The surface this nanobody covers on the medium/long-chain acyl-CoA thioesterase YigI, from Actinomycetes, spans the helical region near the N-terminus, the end of a later helix and several neighbouring loops. It mixes hydrophobic side chains, charged groups and exposed backbone.

Target sequence: MPETLLPRADEVERLILASPFHRWLGLRVTALSERSITVQAPWREEFVSDPGRGTAHGGVLAAMADLAADWALVGTIGRAVPTVDLRVDYLRPARPGPLTAVGTVVKPGRQVSVSEAVVTGADGKVVAVGRGTFLSAVEGASR

Starting nanobody: DVQLQASGGGSVQAGGSLRLSCVASQNIFRNNISGWYRQVPGSQRERVALIFLTTTVYAGSVEGRFTISRDNAKNSIYLQMNNLKPEDSAVYYCRAKDFRVYWGQGTQVTVSS

Backbone model:
Amino acid sequence: MPETLLPRADEVERLILASPFHRWLGLRVTALSERSITVQAPWREEFVSDPGRGTAHGGVLAAMADLAADWALVGTIGRAVPTVDLRVDYLRPARPGPLTAVGTVVKPGRQVSVSEAVVTGADGKVVAVGRGTFLSAVEGASR
Amino acid sequence: DVQLQASGGGSVQAGGSLRLSCVASQNIFRNNISGWYRQVPGSQRERVALIFLTTTVYAGSVEGRFTISRDNAKNSIYLQMNNLKPEDSAVYYCRAKDFRVYWGQGTQVTVSS
Repeated sequence: MPETLLPRADEVERLILASPFHRWLGLRVTALSERSITVQAPWREEFVSDPGRGTAHGGVLAAMADLAADWALVGTIGRAVPTVDLRVDYLRPARPGPLTAVGTVVKPGRQVSVSEAVVTGADGKVVAVGRGTFLSAVEGASR
Repeated sequence: DVQLQASGGGSVQAGGSLRLSCVASQNIFRNNISGWYRQVPGSQRERVALIFLTTTVYAGSVEGRFTISRDNAKNSIYLQMNNLKPEDSAVYYCRAKDFRVYWGQGTQVTVSS
């Protein structure tokens, strides 16, 4: 089917914001394709890890990587699914400013899918990368 | 393969109501983004309503008048269409996506003045 029949970024944004945590992050969905999603979170004082440096807590970066990698699956398999595992490499400090995560499907699978994410800071530099496996299997699916 | 079958279309006067049904041959609506689309001759097919888990999204032109719902026991989604207008006349299609996109065969809705 034509790509124009995918849900729009603003519609997926409403779906992702069903989660109170995602609403707390202030998530925006700024792009969506069959294999990818771009999300952005505005800066919050609560993201700070070390008050002296003012940089983002690694847990926030991991959360951005997780949700972007997971929700990248929406265009590919029509749903977001639970995370099985996630590995995050922290590459640079994230200074105050909006955080952007691009999730990309690496391999869709009926049981398990693999996706990755790149998290960038407001200066456009990559601050973290993640890769995870996601439980695509659904309860009650016919075999 | 999942097969979707839409039904419930018909002719009504403006201000009337119709309820569309879409039944799937297996459980697809429970965990997958699903919805209703419509098409008038000469135009592109447009989204009307989506449902995912407990969240629904509507096109602005139908919000407040149409309600999408799901019954997992019957492998079905529905579109309750109230306060119908002539511009709602179209062929309505249900859609679901897992690794493939599945479309129902359309059901005609005709709203007369």

All structures and outcomes are computed, not measured: each swap's effect is inferred from how a structure prediction model rates the interface. Residues are numbered sequentially along each chain, not by an antibody scheme.

The first design makes two CDR3 swaps, K97Y/D98V. The binder's Lys97 hydrogen-bonds to the backbone of target Thr76 and rests against Thr76 and Gly78, while its neighbour Asp98 only grazes the target from Thr76 to Arg79. The pair is predicted to destabilize the complex severely, and the model finds no reliable placement for the nanobody. Losing the lysine's hydrogen bond may contribute, but the two swaps cannot be separated here.

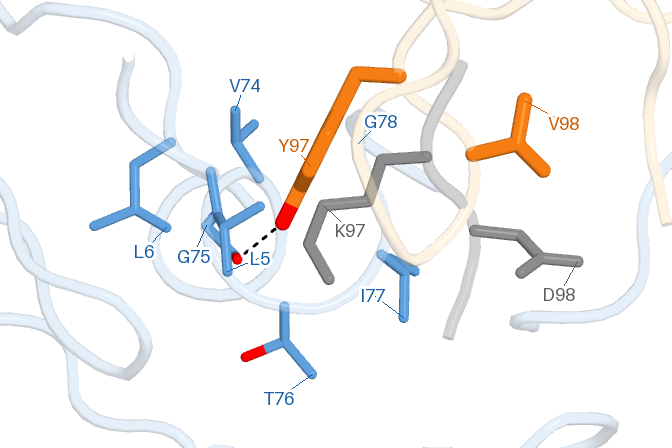
K97Y/D98V near target Leu5, Thr76, Ile77 and Gly78, with old side chains gray, new ones orange and target residues blue. Dashes in these pictures mark polar contacts in a single prediction; the text follows the consensus of the predictions, so the two can differ.

Again from the starting nanobody, K97A trims the lysine that reaches target Thr76 and Gly78, leaving binder Asp98 in place. This design underperforms in silico, and its binding mode is uncertain. Thr76 lies at the end of a helix, where backbone carbonyls often lack partners, so a lysine's amino group plausibly suits it in a way that a methyl cannot.

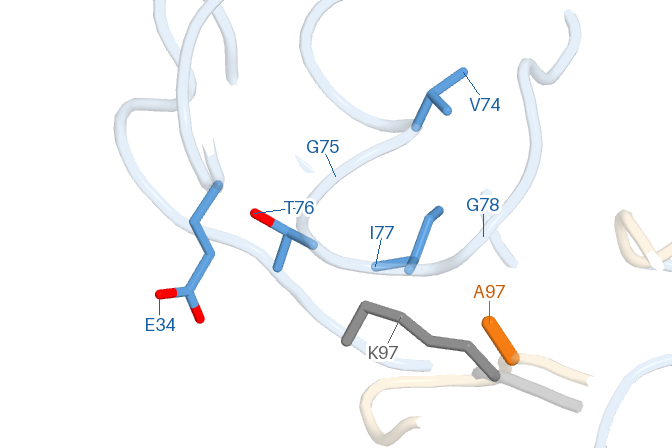
K97A beside target Glu34 and the stretch from Val74 to Gly78.

I33S changes a CDR1 residue that nestles among target Pro7, Leu15, Val74 and Gly78 and shares a backbone hydrogen bond with Gly78. By the model, the variant is far less likely to bind, and no dependable arrangement emerges. Serine has the same backbone groups, so the likely loss is the hydrophobic bulk that fills this patch and holds the backbone in position.

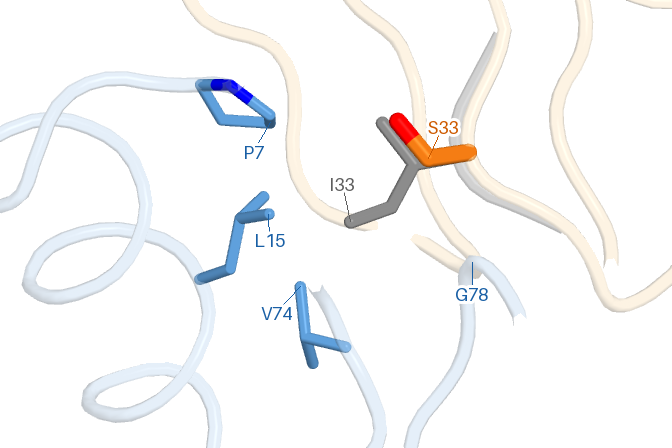
I33S, laid onto the earlier design's pose, among target Pro7, Leu15, Val74 and Gly78.

In CDR2, T55V replaces a threonine that leans on target Leu15. Predicted stability is about the same, so the start remains the running best. The valine touches target Ala18 as well as Leu15. Elsewhere, binder Asn31 trades its contact with target Val138 for a backbone bond to Ala80, and binder Asn32 settles against target Gly78 and Arg79. Threonine and valine are similar in shape, which may be all this site asks for.

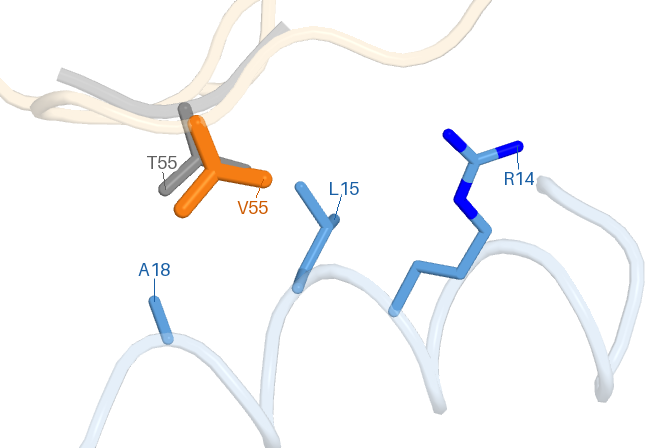
T55V next to target Arg14, Leu15 and Ala18.

F52E puts an acid in place of the CDR2 ring that lies against target Leu15, Trp71 and Arg79. The design performs on a par with the start in silico and is not carried forward. Glutamate keeps only the Leu15 contact, and the contacts do not explain why losing the others costs so little.

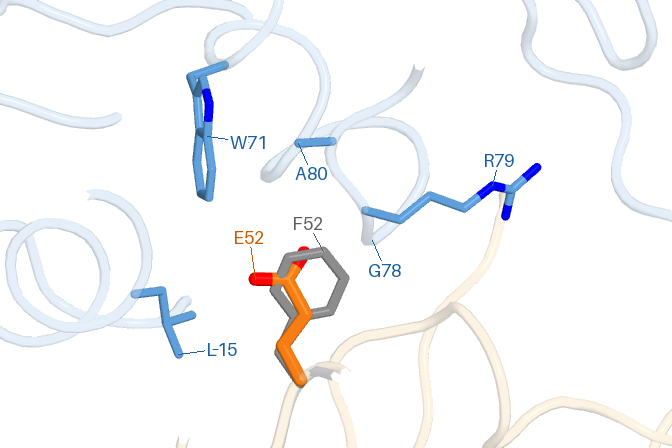
F52E with target Leu15, Trp71, Arg79 and Ala80.

D98P alters the CDR3 aspartate that skims target Thr76 through Arg79. A large destabilization is predicted, with no settled position for the binder. Since the aspartate makes so little contact, the cause may lie in loop shape: proline restricts the backbone and removes its amide hydrogen, directly between binder Lys97 and Phe99.

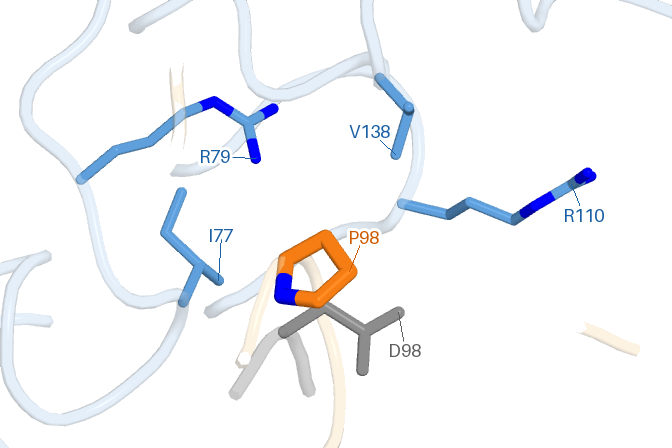
D98P near target Ile77, Arg79, Arg110 and Val138.

T54D changes a CDR2 threonine that has no lasting contact with the target. It outperforms the start in silico and becomes the running best. The aspartate has no steady partner either, and binder Asn31 loses its contact with target Val138. The contacts do not account for the gain, although a longer-range attraction to this arginine-bearing surface is conceivable.

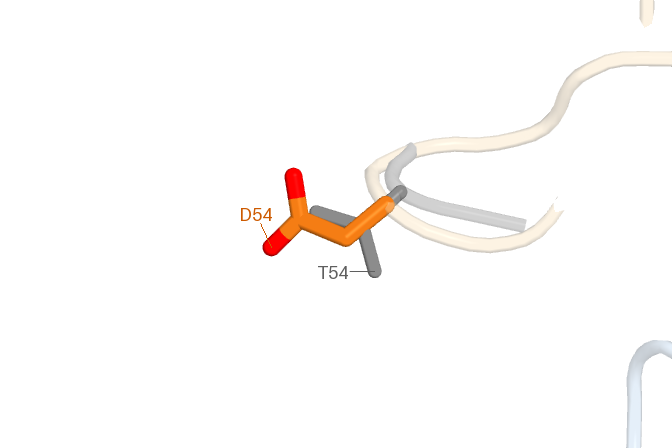
T54D, with no target residue close enough to be drawn.

With binder Asp54 in place, K97A again removes the lysine that bonds to the backbone of target Thr76 and lies against Gly78. The model rates this design far less likely to bind than the running best and cannot place it reliably. The same swap has now hurt in two backgrounds, which strengthens the inference that the lysine is an anchor.

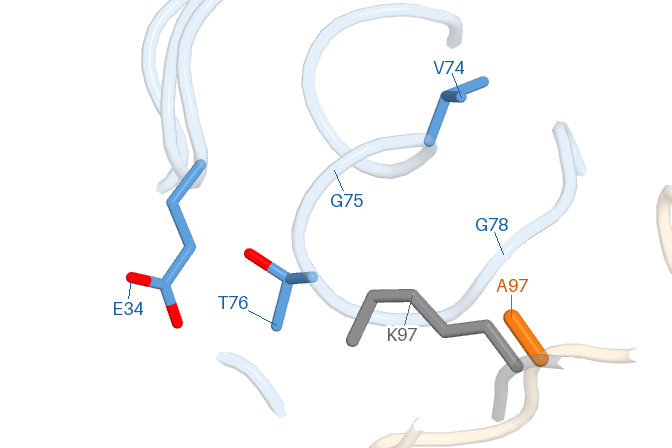
K97A with target Glu34, Val74, Gly75, Thr76 and Gly78.

N32S shortens a CDR1 residue that, in the running best, rests on target Arg79. The swap is predicted to stabilize the complex and is kept alongside T54D. Serine only brushes target Gly78 and Arg79, so no new contact explains the result. A smaller side chain may simply let the loop sit more comfortably.

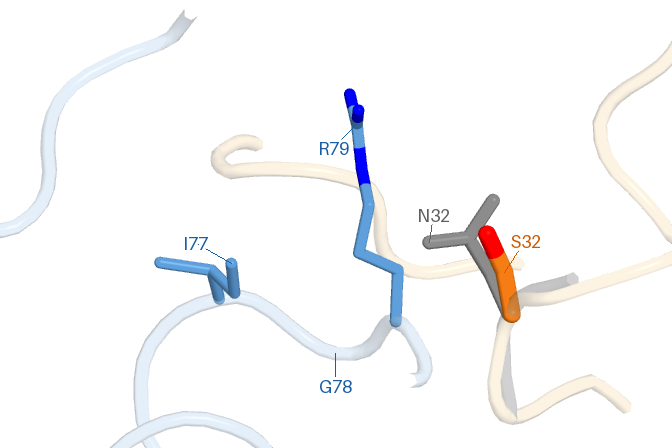
N32S beside target Ile77, Gly78 and Arg79.

At the base of CDR3, R95A removes an arginine that hydrogen-bonds to the backbone of target Leu5. In silico, it underperforms the running best. Alanine still touches Leu5, but the nanobody shifts, and its Lys97 now bonds to that backbone. Among other changes, binder Asn31 loses a backbone bond to target Ala80, and binder Leu50 leaves target Glu11. The arginine's long reach probably helps set the binding orientation.

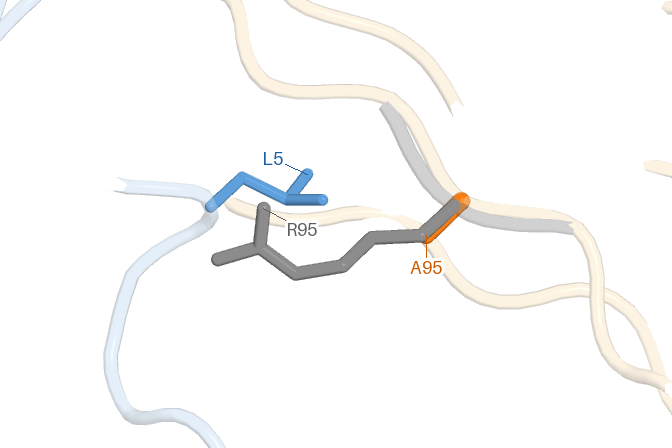
R95A near target Leu5, with the old binder laid onto the new pose.

N31Y/F52Y changes two loops at once. Binder Asn31 shares a backbone hydrogen bond with target Ala80, and binder Phe52 now contacts target Leu15, Trp71, Val74, Arg79 and Ala80. The design is more likely to bind, by the model, and becomes the running best. The new Tyr31 lies against target Arg79, Val138 and Ala141, while the new Tyr52 keeps target Leu15 and Arg79 and hydrogen-bonds to the Ala80 backbone. Binder Ser32 gains a bond to target Arg79, though a few other CDR2 contacts lapse. Tyrosine's ring and hydroxyl seem suited to this partly polar patch, but neither swap can take the credit alone.

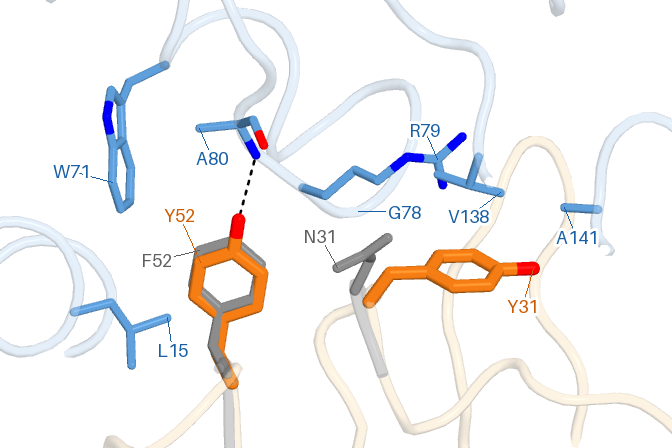
N31Y/F52Y among target Leu15, Trp71, Arg79, Ala80, Val138 and Ala141.

F99P replaces the CDR3 ring that sits on target Ile77, Pro108, Gly109 and Arg110. This is predicted to destabilize the complex greatly. Proline makes only glancing contact with target Thr76 and Ile77, and the hydrogen bonds from binder Ser32 and Lys97 to the target disappear. Both the missing ring and a constrained backbone probably contribute.

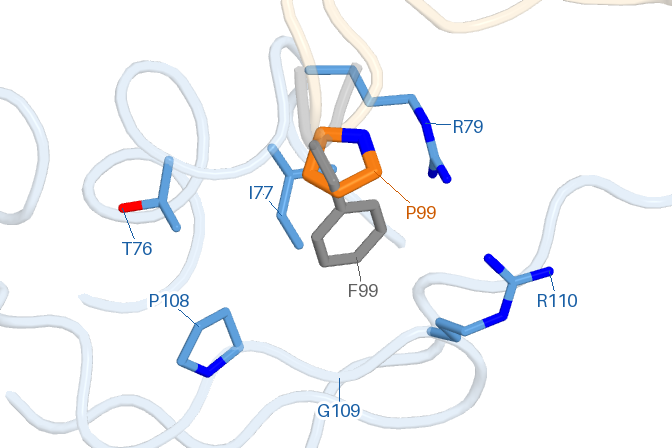
F99P facing target Thr76, Ile77, Pro108, Gly109 and Arg110.

V57D brings a negative charge to a CDR2 position that touches target Glu11 and Arg14. The result underperforms in silico and is set aside. Aspartate forms a salt bridge with Arg14 but also sits close to the like-charged Glu11. Repulsion, together with the cost of stripping water from a charge, probably outweighs the new bridge.

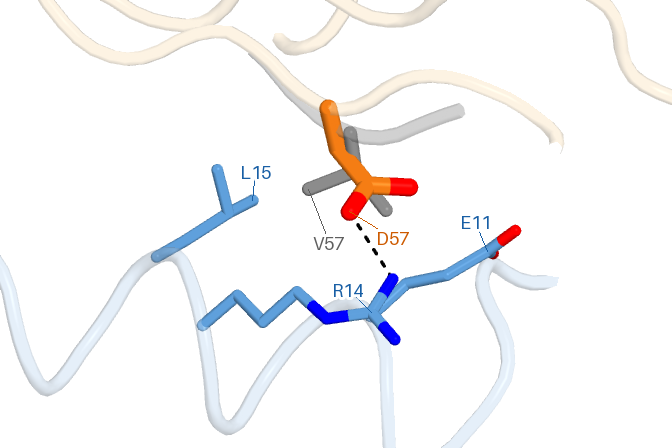
V57D against target Glu11, Arg14 and Leu15.

K97I substitutes a branched hydrophobic residue for the lysine that meets the target's Thr76 backbone and Gly78. By the model, binding is less likely than for the running best. Isoleucine retains the Gly78 contact but cannot make the hydrogen bond, and a salt bridge gained between binder Asp98 and target Arg110 does not make up the difference. Packing appears to supply only part of what the lysine offers.

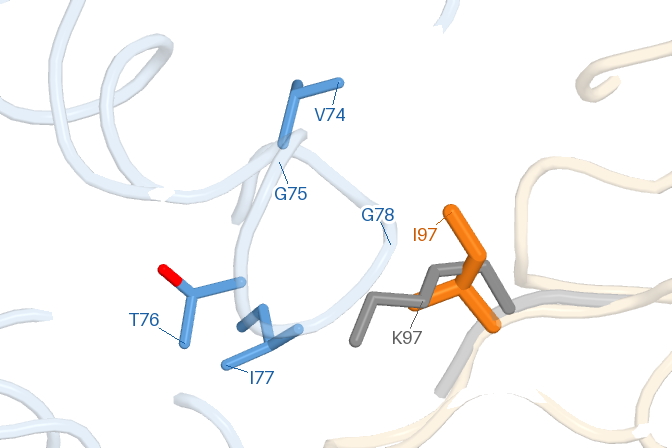
K97I along target Val74 to Gly78.

V57K places a positive charge where the binder's valine meets target Glu11 and Arg14. It underperforms by a wide margin in silico, leaving no trustworthy picture of the interface. Lysine could in principle pair with Glu11, but it is long and would also neighbour Arg14. With both charges disfavoured, a compact neutral residue seems the better match for this pair of opposite charges.

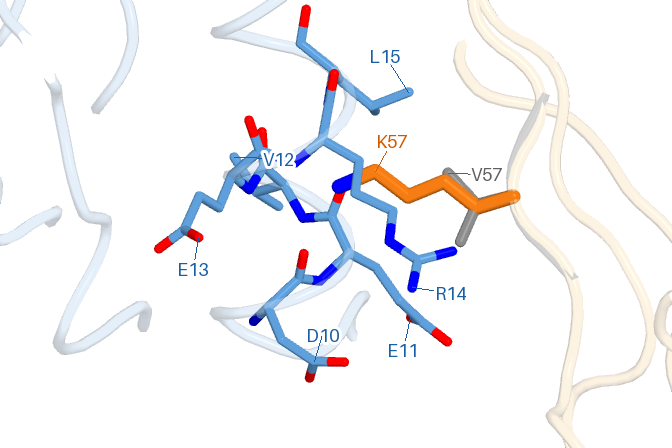
V57K, laid onto the earlier design's pose, beside target Asp10 to Leu15.

Y52D/K97Y replaces two binder residues that bond to target backbone: the tyrosine at Ala80, which also touches Leu15 and Arg79, and the lysine at Thr76, which also touches Gly78. The predicted complex is strongly destabilized, and the nanobody's position is unresolved. The other swaps of binder Lys97 make its loss a likely contributor, while the share due to Y52D is unknown.

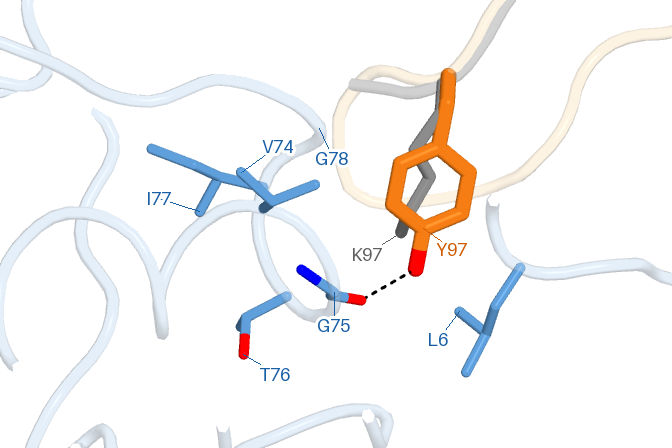
The K97Y swap near target Leu6 and Val74 to Gly78.

Y31R/Y52G removes the CDR1 ring that covers target Arg79, Val138 and Ala141 and the CDR2 ring that engages target Leu15, Arg79 and Ala80. The model finds this design much less likely to bind, and the running best stands. The new arginine forms a salt bridge with target Glu139 and a backbone hydrogen bond to Arg79, while the glycine hardly reaches Leu15. Binder Lys97 gains a salt bridge with target Glu34, and binder Ser32 loses its bond to target Arg79. New charge pairs apparently cannot replace the aromatic packing, though the two swaps are not separated.

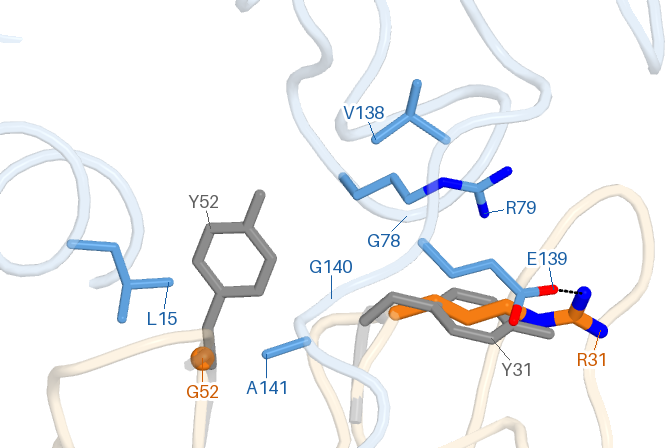
Y31R/Y52G with target Leu15, Arg79, Val138, Glu139 and Ala141.

The best design overall carries N31Y/N32S/F52Y/T54D. It far outperforms the starting nanobody in silico, and its interface is modelled with confidence.

Final sequence: DVQLQASGGGSVQAGGSLRLSCVASQNIFRYSISGWYRQVPGSQRERVALIYLDTTVYAGSVEGRFTISRDNAKNSIYLQMNNLKPEDSAVYYCRAKDFRVYWGQGTQVTVSS

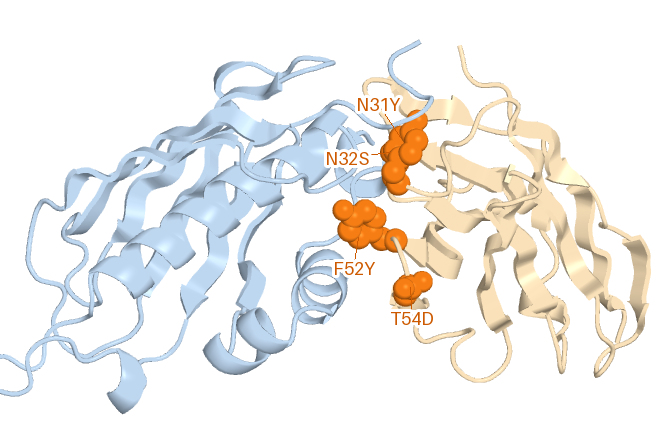
The whole final complex, with the target pale blue, the binder pale orange and the side chains of N31Y/N32S/F52Y/T54D as orange spheres.

The predictions favor a binder that grips the target's Thr76 to Ala80 stretch through backbone hydrogen bonds and surrounds them with packing. On the binder, that means a lysine at 97 for the Thr76 backbone, a bulky hydrophobic residue at 33 against Leu15 and Gly78, and an aromatic ring at 99 over Ile77 and the Pro108 to Arg110 loop. Near the target's N-terminus, binder Arg95 holds the Leu5 backbone. The framework's Arg47 also forms a salt bridge with target Glu11, although no swap tests it.

Around target Arg79, the model favors tyrosines at binder positions 31 and 52, supported only as a pair, with a small serine at 32. Aspartate at 54 helps without a direct partner, and 55 accepts threonine or valine. The changes it disfavors are a charge of either sign at 57, proline at 98 or 99, a small polar residue at 33, removal of both tyrosines, and loss of the long basic side chains at 95 and 97. On this surface, an added salt bridge is not enough to predict stronger binding when it comes with a nearby like charge, lost packing or a lost bond to the target's backbone.